The target is a HicA family toxin from Synergistota, part of a type II toxin-antitoxin system; the sequence may cover just one domain of it.

Target sequence: MSPTLPRLTGAEMIAFLKRCGFRRTRQRGSHVVMENDDGRVTVVPLHEGKTLGTGILKTILKSAGIAEDELRR

The binder is a 125-residue nanobody, starting from: QVQLVESGGGSVQAGGSLRLSCVASGDDFVIFEAGWFRQAPGKEREGVAALDRSEAKTYYADSVKGRFTVSLDNAKNTVYLQMNSLKPEDTALYYCAAKVVDLDSDDFLELDVYWGQGTQVTVSA

Predicted complex (target, then binder):
């Protein structure tokens, strides 16, 4: 049984990724491309007021190389 | 949709070098994984070298470690394979493959896989 993941909007996820060393490098419509200096990349859907689904949130973190428990700090 | 076009194949003597290029073109995509595969006559296709941006790692078949280097130029959407110290056993049709995200999708991050047509590498003794 895994701990419950926090509910984040796309904007909150982008802010979190910035704290992890990612920067916004490109945006196409609602999709924001985030990259870090190690060459890692992830894409965040940015929709006004909407929280990210758990599946999308896990995919964003996996692509960024970030463990899920980092969100709980 | 994304198109992959390989170049840089050809004939070279054993001990020589070649650099393969794979240019990805299309509308609004991001490469997440890319790699090179090869197939010699009468053999199954095998993975040669790959890079995975989410792991920030490169991977190589044992037979090419130390001789081949895979890299990605993000600005040009171009994947390279530098092949040094070539051996006749490296003779094969080399394919580029990439896993990408289509930035026009509003759903989940789903990786679409694309393949090039292949470029021939022939290494003579």
């Amino acid at each position: 049984m895994s701990p419950t993941l926090p509910r984040l909007t796309g904007a909150e996820m982008i802010a979190f990724l910035k704290r992890c060393g990612f920067r916004r490098t490109r945006q196409r419509g609602s999709h924001v491309v985030m990259e870090n200096d190690d060459g890692r990349v992830t894409v965040v859907p940015l929709h006004e007021g909407k929280t990210l689904g758990t599946g999308i949130l896990k995919t964003i973190l996996k692509s960024a190389g970030i463990a899920e428990d980092e969100l709980r700090r | 949709q994304v198109q992959l076009v390989e170049s840089g194949g050809g004939s070279v003597q054993a001990g020589g070098s070649l650099r393969l290029s794979c240019v990805a073109s299309g509308d609004d995509f991001v490469i997440f994984e890319a790699g090179w595969f090869r197939q010699a006559p009468g053999k199954e296709r095998e993975g040669v070298a790959a890079l995975d941006r989410s792991e920030a790692k490169t991977y190589y078949a044992d037979s090419v470690k130390g001789r081949f280097t895979v890299s990605l130029d993000n600005a040009k959407n171009t994947v390279y394979l530098q092949m040094n110290s070539l051996k006749p056993e490296d003779t094969a049709l080399y394919y580029c493959a990439a896993k990408v995200v289509d930035l026009d999708s509003d759903d989940f991050l789903e990786l679409d896989v694309y393949w090039g047509q292949g470029t021939q590498v022939t290494v003579s003794a």

The target's site spans strands running from Arg26 to Pro45 and a helical stretch from Ile56 to Ala64. Numbering is sequential along each chain, with no antibody scheme applied. All structures and outcomes here are computed, and none has been confirmed by experiment. Each round is compared with the working design, the best so far.

Round 1. The binder's Leu109, in CDR3, rests against the target's helix at Thr59. What does L109F do?

Prediction: The replacement is expected to be neutral, and leucine stays. The ring reaches the target's Val43, Thr59, Ile60 and Ser63, but this wider contact brings no apparent gain.

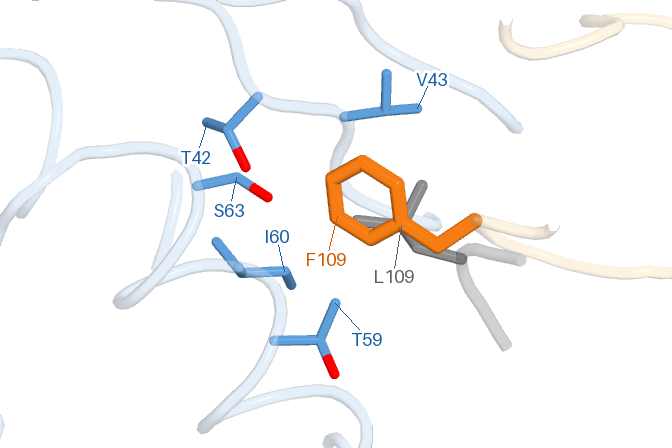
L109F near the target's Val43, Thr59, Ile60 and Ser63, with the old side chain gray, the new one orange and target residues blue. In every panel, a dashed line is a polar contact in that particular model; only those that persist from model to model count as bonds in the text.

Round 2. Next door, the binder's Phe108 lies against the target's Ile56. How does F108M fare?

Prediction: It scores about level with the working design and is set aside. Methionine meets the target's His31, Val43 and Pro45 instead, while the binder's Glu55 loses its backbone hydrogen bond to Arg40. One greasy contact may simply substitute for another.

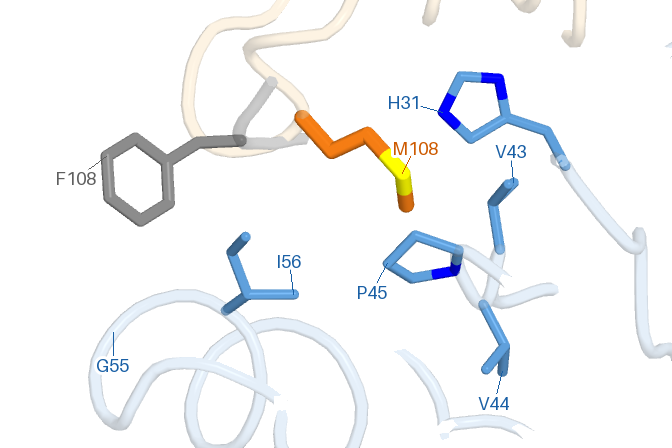
F108M with the target's His31, Val43, Pro45 and Ile56.

Round 3. In CDR1, the binder's Asp28 touches the target's Arg28 and forms a salt bridge with it. What follows from D28S?

Prediction: Predicted affinity is higher, and Ser28 joins the working design. Serine still touches the arginine, while the binder's Asp27 takes over the salt bridge and gains a backbone hydrogen bond to the target's Arg26. The binder's Asp104 also settles against Arg28, though Val30 loses the target's Val41 and Glu55 its bond to Arg40. Thinning a cluster of acids may let the remaining ones pair better.

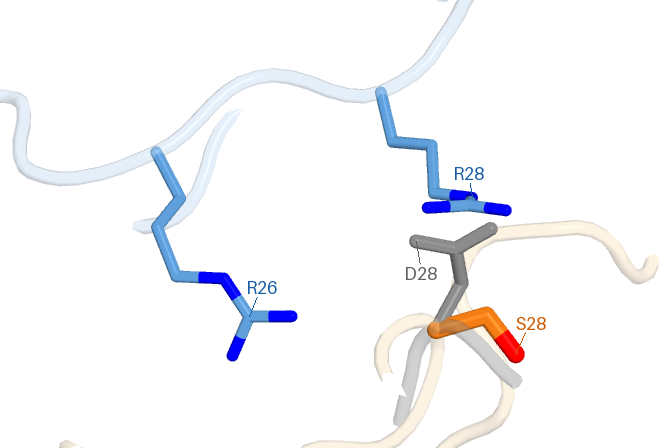
D28S beside the target's Arg26 and Arg28.

Round 4. The binder's Asp104, in CDR3, also lies against the target's Arg28 and forms a salt bridge. What about D104F?

Prediction: This is expected to hurt, so aspartate stays. The ring touches the arginine, but the bridge is gone, as is the contact from the binder's Ser28. Packing apparently cannot replace charge pairing here.

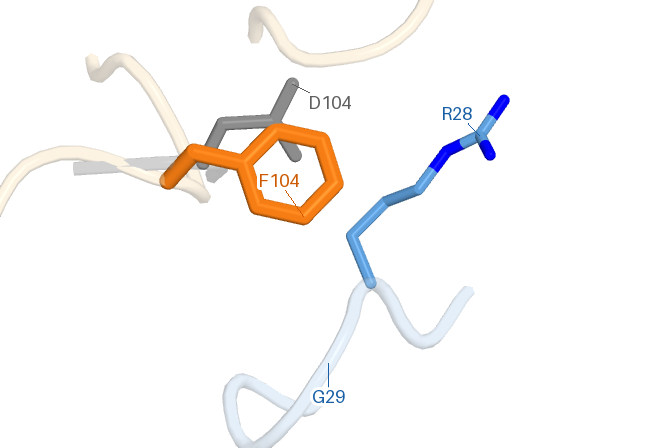
D104F beside the target's Arg28 and Gly29.

Round 5. In CDR2, the binder's Ser54 makes a backbone hydrogen bond to the target's Arg40 and touches Ser63. How does S54G compare?

Prediction: It is computed to be unfavorable and is dropped. Glycine keeps the hydrogen bond but loses the Ser63 contact, and it may also loosen the loop.

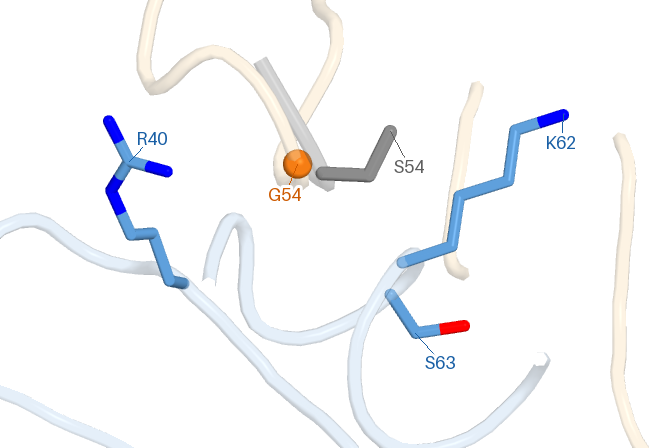
S54G with the target's Arg40, Lys62 and Ser63.

Round 6. The binder's Arg53, also in CDR2, forms a salt bridge with the target's Glu35, hydrogen-bonds to the backbone of Gly39 and leans on Val41. What happens with R53Y?

Prediction: The variant scores far below the working design and cannot be placed reliably on the target. Arginine stays. Tyrosine lacks the positive charge and probably cannot reproduce that combination of bonds.

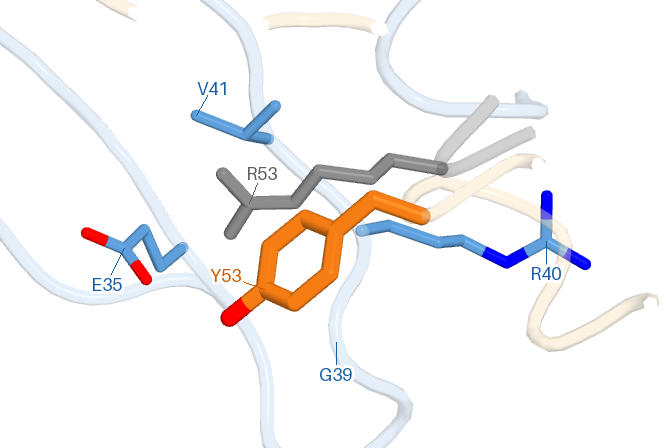
R53Y overlaid on the working design's pose, near the target's Glu35, Gly39 and Val41.

Round 7. The binder's Leu109 now touches the target's Ile56 and Thr59. What is the effect of L109R?

Prediction: It is predicted to be harmless but no improvement, so leucine remains. Arginine touches the same residues, presumably through its long carbon stem, while the binder's Phe108 trades the target's His31 for Thr59.

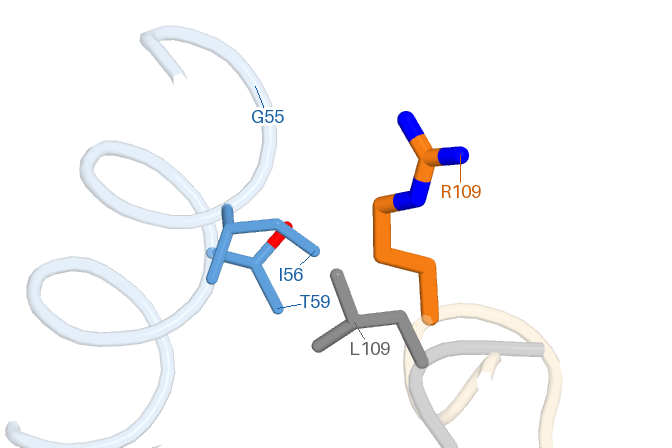
L109R with the target's Gly55, Ile56 and Thr59.

Round 8. Return to the binder's Ser54, against the target's Arg40 and Ser63. What does S54Y do?

Prediction: It is expected to hurt badly and is discarded. No dependable binding arrangement emerges. A plausible reason is that the ring cannot fit where serine sits, between the target's strand and helix.

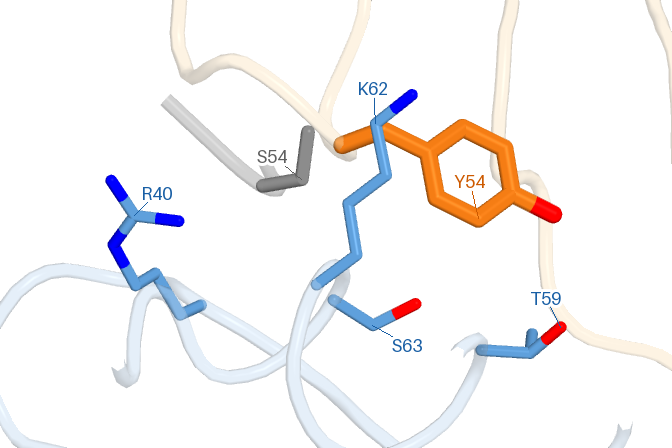
S54Y among the target's Arg40, Thr59, Lys62 and Ser63.

Round 9. The binder's Phe32, in CDR1, covers the target's Val41, Thr42 and Val43. Where does F32Q lead?

Prediction: The replacement is computed to be favorable and is carried forward. Glutamine hydrogen-bonds to the backbone of the target's Val41 and touches Ser63. The binder's Val30 regains Val41, Glu55 regains its bond to Arg40, and Val101 reaches Val43, although Leu109 leaves Thr59. An amide can satisfy exposed strand backbone as a phenyl ring cannot, which may explain the gain.

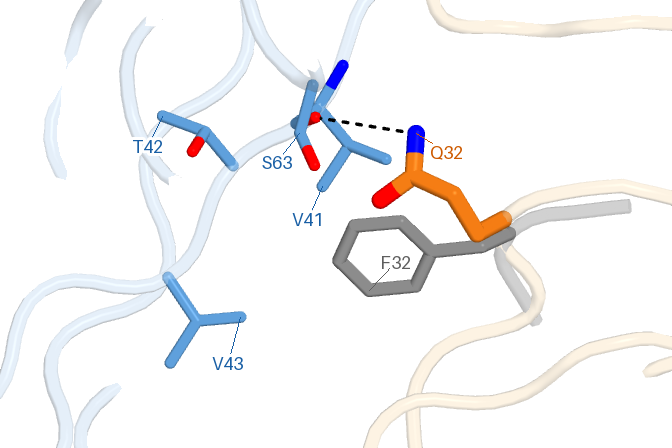
F32Q with the target's Val41, Thr42, Val43 and Ser63.

Round 10. Nearby, the binder's Val30 sits on the target's Val33 and Val41. How does V30K fare?

Prediction: Predicted affinity is much lower, and valine stays. The variant's position on the target becomes uncertain. Lysine probably forces a charge onto a hydrophobic patch already flanked by arginines.

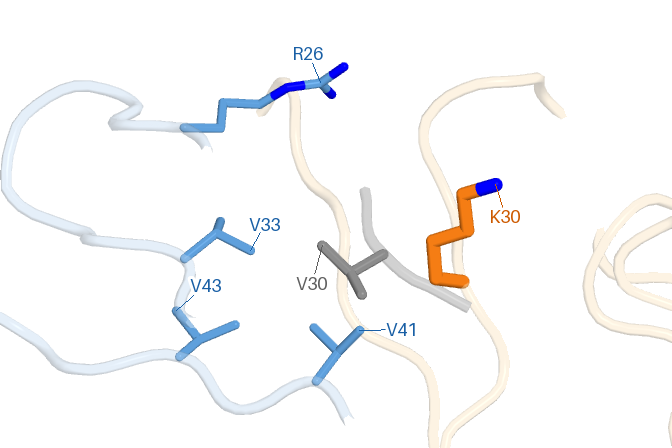
V30K with the target's Arg26, Val33, Val41 and Val43.

Round 11. The binder's Ser54 still holds the target's Arg40 and Ser63. What comes of S54N?

Prediction: It is predicted to be very harmful and is not kept. Asparagine preserves both contacts, but the neighboring Glu55 loses its backbone bond to Arg40. Extra bulk may shift the loop, though the contacts alone hardly explain so large a drop.

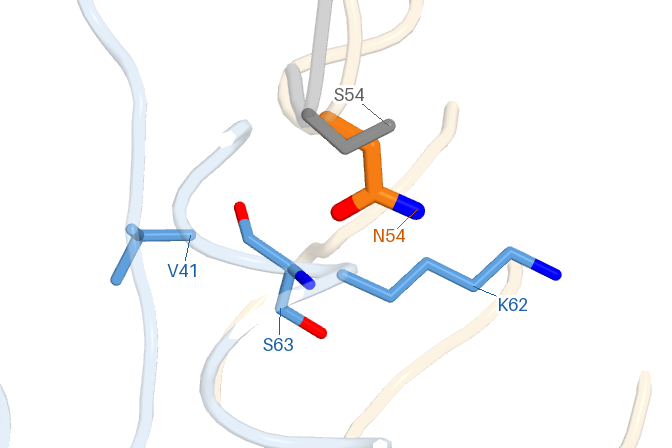
S54N near the target's Val41, Lys62 and Ser63.

Round 12. With Gln32 now in the binder, and Ser54 making those same contacts, how does S54Y compare?

Prediction: It again scores far below the working design, with no trustworthy placement. The CDR1 replacement does not seem to have made room for a ring.

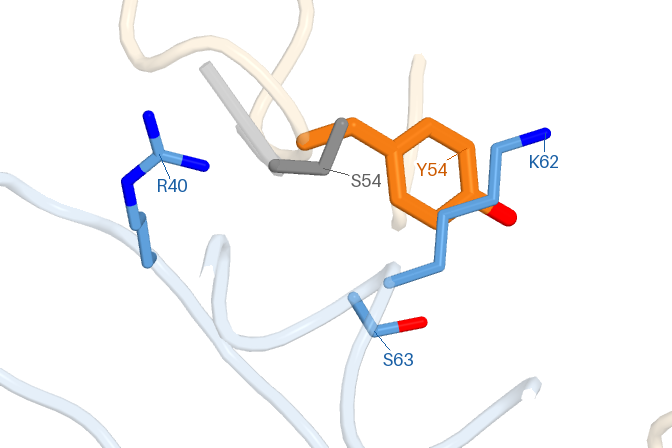
S54Y with the target's Arg40, Lys62 and Ser63.

Round 13. Again the binder's Ser54 lies against the target's Arg40 and Ser63. What about S54V?

Prediction: This is computed to be strongly unfavorable, and serine remains. Valine keeps both contacts and adds the target's Lys62, but the binder's Glu55 again loses its bond to Arg40. Every larger residue tried fares much worse and glycine also falls short, suggesting a snug space suited to serine.

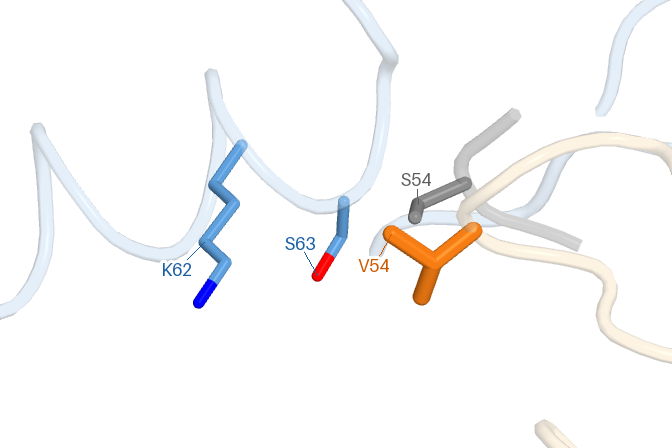
S54V beside the target's Lys62 and Ser63.

Round 14. The binder's Phe108 now lies on the target's His31, Val43 and Pro45. What does F108V do?

Prediction: It is expected to help, and Val108 enters the working design. Valine itself makes no consistent contact with the target. However, the binder's Gln32 gains a hydrogen bond to the backbone of Ser63, and Leu109 moves onto Val43 and off Gly55, while Asp106 loses its bond to His31. Removing bulk may let the neighbors seat better, which the longer methionine might not have allowed.

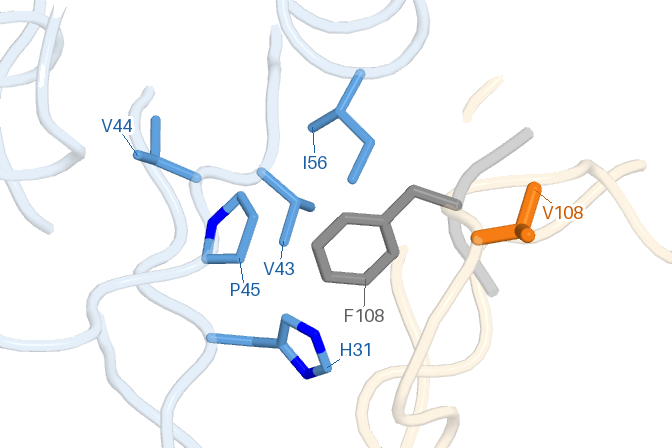
F108V with the target's His31, Val43, Pro45 and Ile56.

Round 15. The binder's Ser105, in CDR3, makes a backbone hydrogen bond to the target's His31. What follows from S105D?

Prediction: Predicted affinity is essentially unchanged, and serine stays. Aspartate only grazes His31, so the original bond may contribute little.

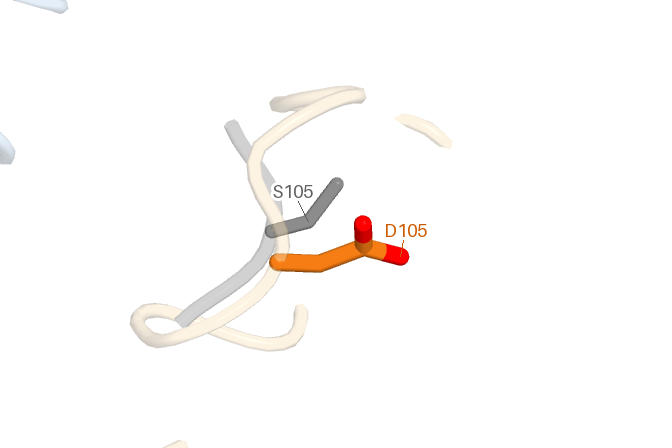
Close-up of S105D, with no target residue near enough to be drawn.

Round 16. The binder's Leu109 now rests on the target's Val43 and Pro45. How does L109T fare?

Prediction: It scores about the same and is not adopted. Threonine meets the target's Ile56 and Thr59, and the binder's Val108 moves onto His31, Val43 and Pro45, while Gln32 loses its hold on Val41 and Ser63. Gains and losses may cancel.

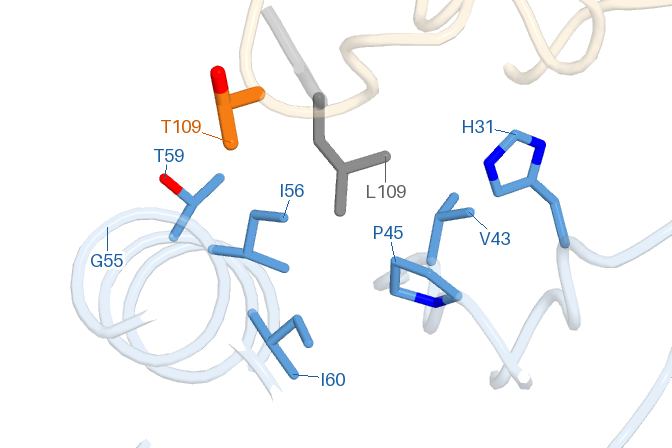
L109T among the target's Val43, Pro45, Ile56 and Thr59.

The best design carries D28S, F32Q and F108V. Its predicted affinity is much higher than the starting design's, and its modelled interface is moderately confident.

Final sequence: QVQLVESGGGSVQAGGSLRLSCVASGDSFVIQEAGWFRQAPGKEREGVAALDRSEAKTYYADSVKGRFTVSLDNAKNTVYLQMNSLKPEDTALYYCAAKVVDLDSDDVLELDVYWGQGTQVTVSA

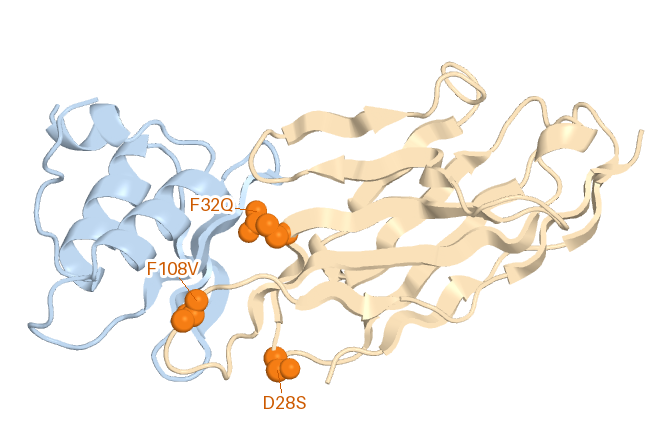
The whole final complex, with the target pale blue, the binder pale orange and side chains that differ from the start as orange spheres.

What does this target want from a binder? The predictions favor hydrophobic cover for its Val33, Val41 and Val43, supplied by the binder's Val30, Val101, Leu109 and the untested Leu103. Around that patch they favor matched charges: the binder's Arg53 for the target's Glu35, and Asp27 and Asp104 for the target's Arg28, with serine preferred to another acid at binder position 28. Glutamine at binder position 32 suits the exposed backbone of the target's Val41 and Ser63, and serine at 54 suits the space beside Arg40.

In CDR3, the predictions prefer a compact valine at 108, tolerate varied side chains at 109 and accept aspartate at 105. They argue against lysine at binder position 30, aromatic rings in place of the charges at 53 and 104, and either enlarging or removing the side chain at 54.